# Reading substitutions in a minibinder against a nucleoside diphosphate kinase regulator

The target is the nucleoside diphosphate kinase regulator from Pseudomonadota.

Target sequence: MIDEFAKPDVAVPQSDHARLLRLAETLARRNPDLATQLFQELERAEILPDDTDRSIVRMGSTLDYETGNGDTRSVTLVFPSDENISLGQVSVLTPVGVALLGLSAGSQMDWHTRDGRTQRLKVTRIDSQPTPVSDPVMAGATASSSAQAN

Starting minibinder: QRLYYLFDVEISPERALRLLDELLRLEGGRRREVRVRNRRGRSFMASARRGGMRFFLYVSRRERLFLSVSNPPRRLFPRIERIVEEFVRLIRRQ

Structure prediction before any mutation:
């Protein structure tokens, strides 16, 4: 395992930072290793204003990255409710998703596959317009206040 | 190579940071680094390093404490567990 590389700086918009902390809390029981990785990135991240013009991988970003074997991938980073692999929408609650979060173009980051191998990725391009993503907290805006369960 | 602890407690940042201080006394080492980030409200994050170990602590608004210890030498596992268990006992006796 190669864990001696200095990690690149990461930056996360304030609203993403808050939402991702809540997600890491819900993950902590099911996948404490991944939750720890997400928490650690959020702890060290520079927190940016939501209207930042910095080019970083934020929630909803579409980006290209290279794997260590030279393959190029194009993905959109999303919350779990919007995950769709066939459309390239990769959940932040995955090892590769956590590794991509907050990176700038040109940054490299290690990540661990499910089988325990360490892989490297390099972000090569970030689109300038992030795709709008669902807010899990706000997704259930229903108007029914007359519902009576018990 | 990680130890995890998750438990429900109402705890102040000062008391949670005492847990980190106790864990940092476990091992002599070169440099110790402590980073604390308080968020507005009642949640906060703190991390610390000693030797090859890294400690990460998060306290949520819902009174949940998450602690991870990365790269602990196996010889320290019982001592880490004892420190955490004693800390939890002290907090829960309010």
């Amino acid at each position: 395992m190669i864990d001696e590389f200095a990690k690149p700086d990461v930056a996360v918009p304030q609203s993403d930072h808050a939402r991702l902390l809540r997600l890491a809390e819900t993950l902590a029981r099911r996948n404490p290793d991944l939750a720890t990785q997400l928490f650690q990135e959020l702890e060290r991240a520079e927190i940016l204003p939501d209207d930042t013009d910095r080019s970083i991988v934020r929630m909803g970003s579409t980006l290209d990255y290279e794997t260590g074997n030279g393959d190029t991938r194009s993905v959109t980073l999303v919350f779990p409710s919007d995950e769709n692999i066939s459309l390239g929408q990769v959940s932040v609650l995955t090892p590769v998703g956590v590794a991509l979060l907050g990176l700038s173009a040109g940054s490299q980051m290690d990540w661990h596959t499910r089988d325990g191998r360490t892989q490297r990725l390099k972000v090569t391009r970030i689109d300038s317009q992030p795709t709008p993503v669902s807010d899990p907290v706000m997704a259930g805006a229903t108007a029914s206040s007359s519902a009576q369960a018990n | 190579q990680r130890l995890y602890y998750l438990f429900d407690v109402e705890i102040s940042p000062e008391r949670a940071l005492r847990l980190l201080d106790e864990l940092l006394r476990l091992e002599g080492g070169r440099r110790r680094e402590v980073r604390v980030r308080n968020r507005r409200g009642r949640s906060f994050m703190a991390s610390a390093r000693r030797g090859g170990m890294r400690f990460f602590l998060y306290v949520s608004r819902r009174e949940r404490l998450f602690l991870s210890v990365s790269n602990p030498p196996r010889r320290l596992f019982p001592r880490i567990e004892r420190i955490v268990e004693e800390f939890v006992r002290l907090i829960r006796r309010q």

Every structure and binding change described here is the prediction of a computational model, not an observation.

## F7E

Does F7E enhance binding of the minibinder to the target? No, it is predicted to reduce binding. Binder F7, in the first strand, has no steady partner, whereas glutamate forms a salt bridge with target R29. But the pose shifts. Binder L3 and Y5 reach target P32 and A28, while binder R2 loses target D33 and T36, and binder Y4 leaves P32. The new charge pair apparently does not repay those losses.

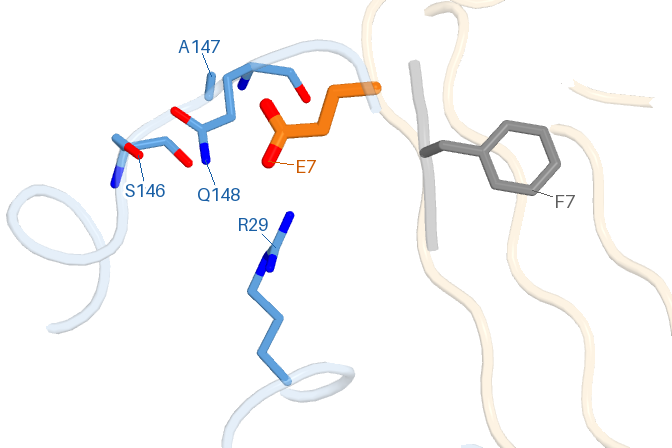
F7E near target R29, S146, A147 and Q148, with the old binder laid onto the new pose (old side chain gray, new one orange, target residues blue). Dashes in these pictures mark polar contacts in a single prediction; only those that persist from model to model count as bonds in the text.

## F56N

Does F56N weaken or strengthen the binder's grip? It greatly weakens the predicted grip. Binder F56, in the fourth strand, rests against F39, Q40 and E43 on a target helix. With asparagine, the model cannot place the binder reliably. A small polar amide is probably a poor partner for the target's aromatic ring.

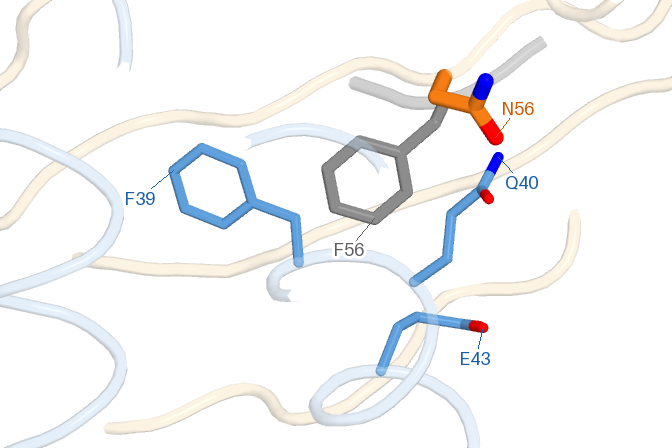
F56N beside target F39, Q40 and E43, with the mutant laid onto the parent's pose.

## R35Y

How does R35Y alter the way the binder recognises the target? Predicted recognition is essentially unchanged. Binder R35, in the second strand, only grazes target E43 and R44, and tyrosine finds no lasting contact. Binder R37 also loses its hydrogen bond to the backbone of target A45, at little apparent cost.

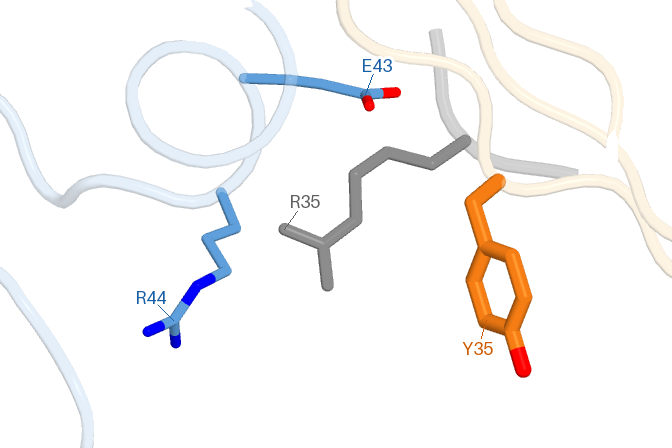
R35Y with target E43 and R44.

## Y4K

Does binding get worse or better with Y4K? Worse, the model predicts. Binder Y4, in the first strand, lies against target P32 and D33 and hydrogen-bonds to D33. Lysine still touches both, forms a salt bridge with D33 and makes a backbone hydrogen bond to target N150. Binder F7 also gains target A147, and binder S60 bonds to target E25. These contacts do not explain the decline, though a flexible lysine may cover proline less well than a ring does.

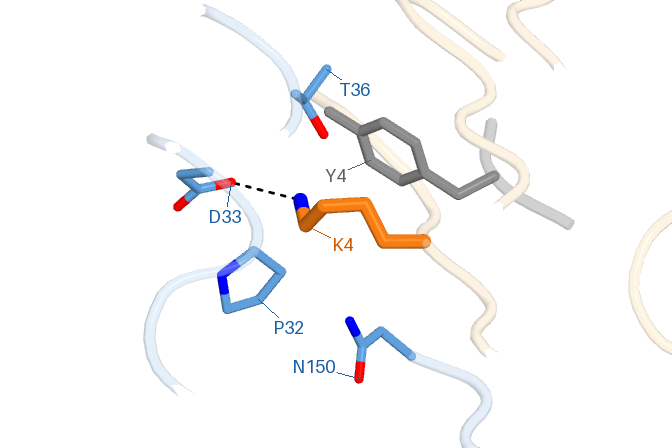
Y4K with target P32, D33, T36 and N150.

## F56Y

Does F56Y enhance binding? No, computed binding falls. Tyrosine keeps the contacts with target Q40 and E43 but loses target F39, and binder S47 no longer hydrogen-bonds to E43. As with asparagine, a polar group seems unwelcome here, and the hydroxyl may also make the ring too long for the site.

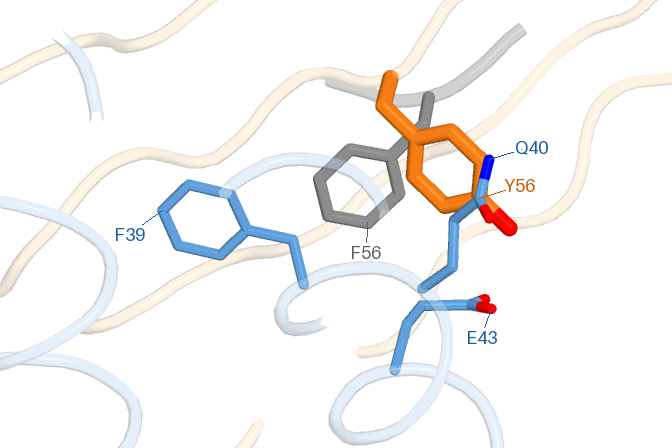
F56Y with target F39, Q40 and E43.

## S68L

Is the grip weaker or stronger with S68L? Weaker, according to the model. Binder S68, in the fifth strand, just brushes target T36, and the leucine mutant has no dependable pose. There may be too little room for a branched side chain, but without a pose that remains a guess.

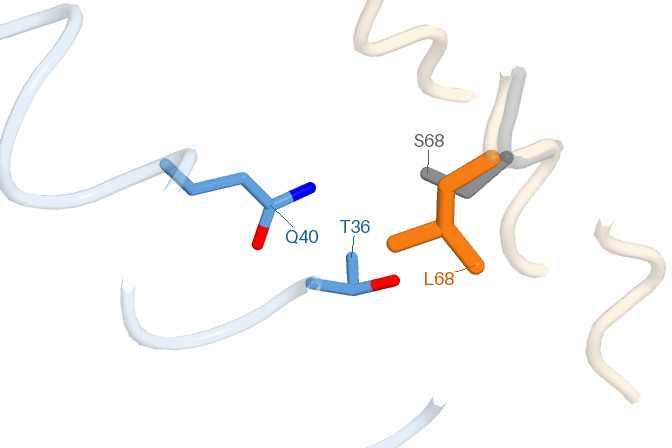
S68L near target T36 and Q40, with the mutant laid onto the parent's pose.

## L6T

What does L6T do to recognition? Very little, by prediction. Binder L6, in the first strand, leans on target R29. With the smaller, more polar threonine, the pose shifts and this position only skims target S146, while binder R37 loses its bond to target A45. The leucine contact appears dispensable.

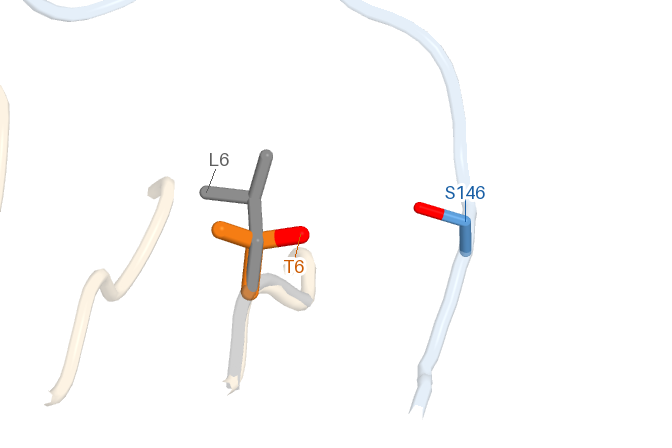
L6T near target S146, with the old binder laid onto the new pose.

## L6V

Does binding get worse or better with L6V? Most likely neither, in the model. Valine, a nonpolar residue well suited to strands, keeps the contact with target R29 and adds target A28. Since leucine, threonine and valine fare alike, position 6 seems tolerant. The starting design is still the parent sequence.

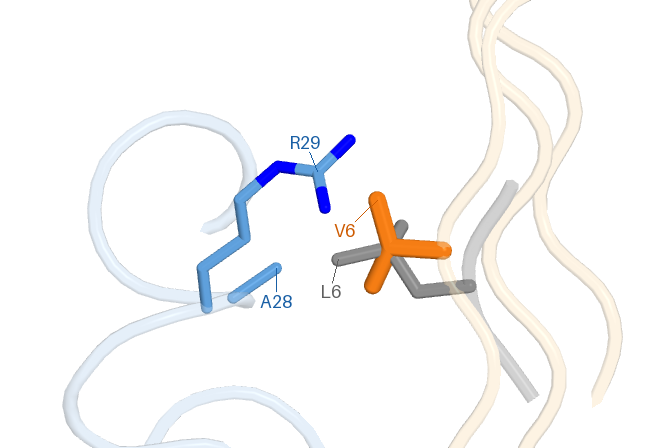
L6V with target A28 and R29.

## F56L

Does F56L enhance binding? Yes, it is predicted to, and this mutant becomes the parent sequence. Where phenylalanine touches target F39, Q40 and E43, leucine here contacts only F39. Asparagine and tyrosine both bring polar groups, while leucine stays purely hydrocarbon and is less bulky than the original ring. A compact nonpolar fit against F39 may therefore matter more than broad coverage.

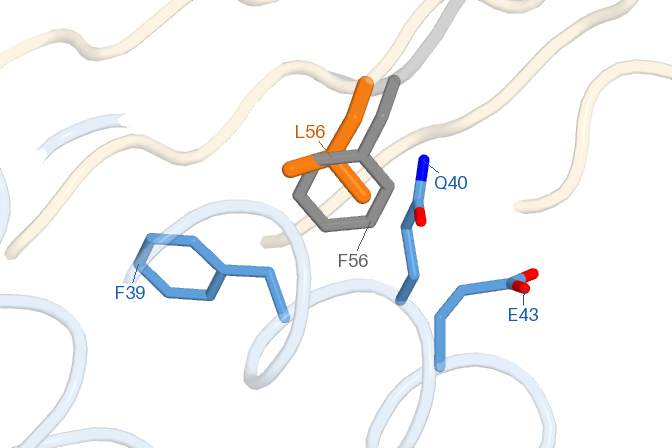
F56L with target F39, Q40 and E43.

## R39P

Does R39P loosen or tighten the grip? Neither, as the predicted grip is about that of the new parent sequence. Binder R39, in the second strand, lies along target H17 and L21. Proline makes no stable contact, while binder R2 gains a hydrogen bond to the backbone of target D33. Proline usually disrupts strands, so its acceptance suggests that the arginine offers little net benefit.

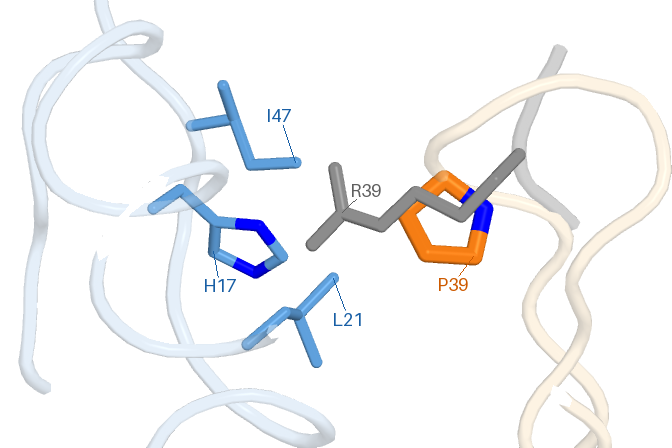
R39P near target H17, L21 and I47, with the old binder laid onto the new pose.

## R64N

How does R64N affect recognition? The model finds no real change. Binder R64, in the fifth strand, sits close to target R29, another positive charge. Asparagine removes that pairing but finds no partner. The pose shifts, bringing binder Y4 against target N150 and binder D8 into a hydrogen bond with target S145, while binder R39 leaves target H17 and L21. Gains and losses may cancel.

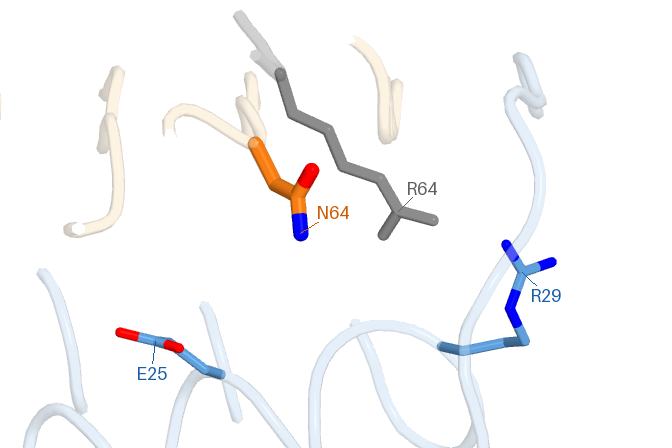
R64N with target E25 and R29.

## R35Y on the F56L background

Is binding worse or better with R35Y in this setting? Most likely neither, the prediction says. Binder R35 now forms a salt bridge with target E43, which tyrosine merely grazes. Binder R37 also loses its bond to target A45, and binder R39 loses target H17 and L21. The contacts do not explain why this costs so little, although exposed salt bridges often contribute only weakly.

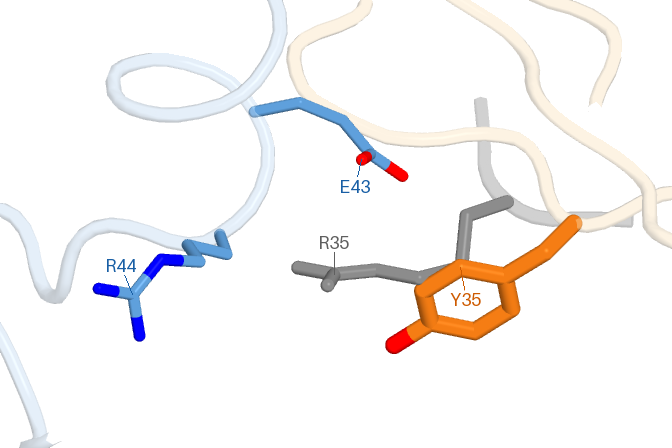
R35Y with target E43 and R44.

## R39L

Does R39L enhance binding? Yes, computed binding improves, and the substitution joins F56L in the parent sequence. Leucine gives up arginine's contact with target H17 but stays against target L21. Binder R37 gains target I47 and binder R40 gains target Q14, while binder S60 leaves target E25. Leucine plausibly offers L21 a nonpolar surface without bringing a charge along. Proline also removes the charge but does not reach L21, which could be why it brings no gain.

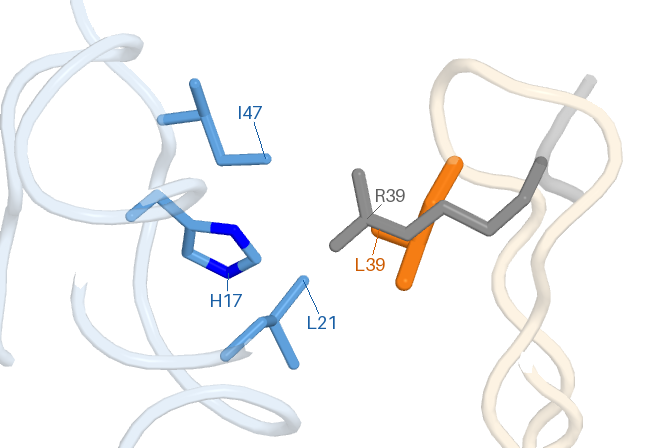
R39L with target H17, L21 and I47.

## F7E on the F56L and R39L background

Does F7E weaken or strengthen the grip of this parent sequence? It strengthens the modelled grip and is carried forward. Binder F7 again has no steady partner, and this time glutamate only brushes A143, S144 and S145 in the target's tail. The pose shifts: binder Q1 meets target T36 and binder L3 settles on target A28 and P32, while binder R2 loses target D33 and T36, and binder Y4 leaves P32.

Much the same losses accompany the predicted decline with F7E in the starting design, so the contacts do not readily explain the reversal. Perhaps the two leucines make the shifted pose more favorable. A substitution's effect can depend on the sequence around it.

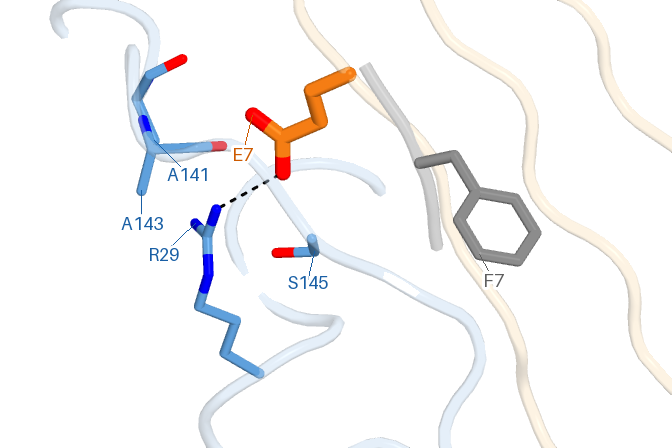
F7E near target R29, A141, A143 and S145, with the old binder laid onto the new pose.

## D8A

How does D8A alter recognition? Predicted recognition worsens. Binder D8, in a loop, only just reaches target A143, and alanine has no steady contact. Elsewhere, binder Y5 loses its packing and hydrogen bond with target Q148, and binder S60 loses its hydrogen bond to target E25. The aspartate may act indirectly, by shaping its loop and positioning the first strand.

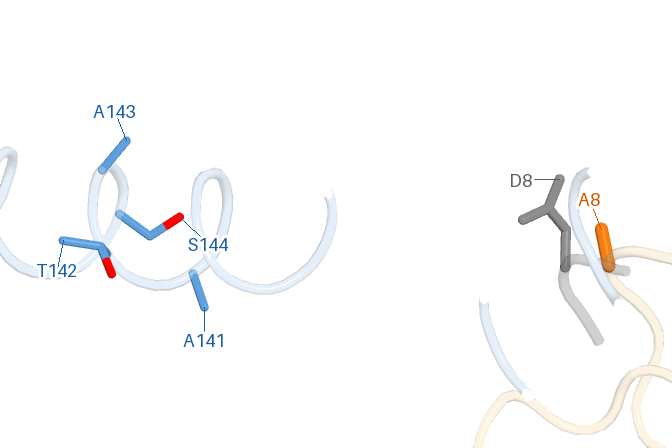
D8A with target A141, T142, A143 and S144.

## G28E

Does binding get worse or better with G28E? Most likely neither, by the model's account. Binder position 28 lies in a loop away from the target, and neither glycine nor glutamate makes a lasting contact. Binder Y5 again parts from target Q148, which suggests that this loss alone does not account for the D8A result.

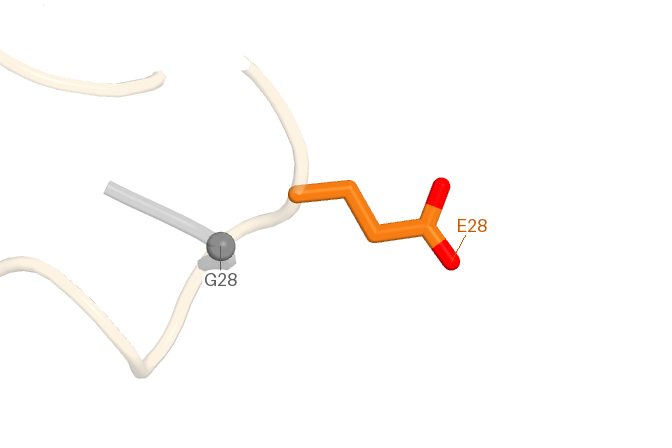
G28E, with no target residue close enough to be drawn.

## The resulting design

The best design carries F56L, R39L and F7E. It is predicted to bind far better than the starting design, and its modelled interface is confident.

Final sequence: QRLYYLEDVEISPERALRLLDELLRLEGGRRREVRVRNLRGRSFMASARRGGMRFLLYVSRRERLFLSVSNPPRRLFPRIERIVEEFVRLIRRQ

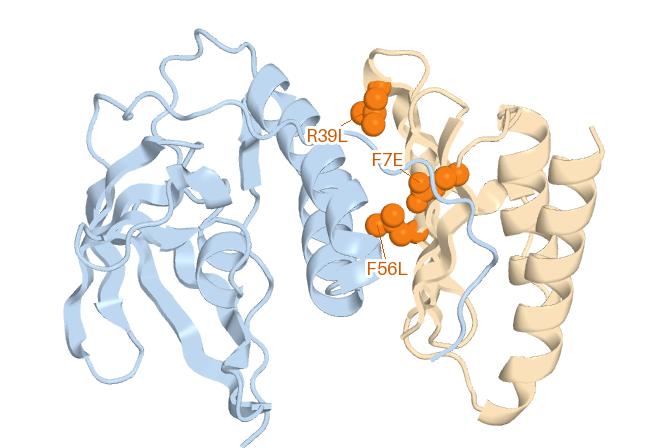
The whole final complex, with the target pale blue, the binder pale orange and the side chains that differ from the start as orange spheres.

## What the predictions favor for this target

The predictions favor a binder sheet that covers the target's nonpolar L21, A28 and F39. Binder position 56 is the most sensitive of those tested. Leucine suits it best, and in the final model it touches target Q40 and E43 as well as F39. Binder position 39 also favors leucine, next to target L21 and H17, and it finishes against H17. Binder M45, Y58 and F66 complete the cover over target F39, though their importance is untested.

Polar side chains border this patch. Binder Y58, S60 and R64 engage target E25, binder R35, R37 and S47 engage target E43, and binder S70 bonds to target Q40. Of these, only R35 and R64 are varied, in earlier backgrounds, and both appear replaceable.

In the first strand, binder L3 and Y5 cover target A28, R29 and P32. Glutamate at binder position 7 is favored only in the background with both leucines, and aspartate is preferred to alanine at position 8. Positions 6 and 28 tolerate the changes tried.

The predictions argue against asparagine or tyrosine at binder position 56, leucine at 68 and, in the starting pose, lysine at 4. They also warn against trusting a substitution just because it adds a salt bridge, since the clearest gains at this interface come from well-placed nonpolar side chains.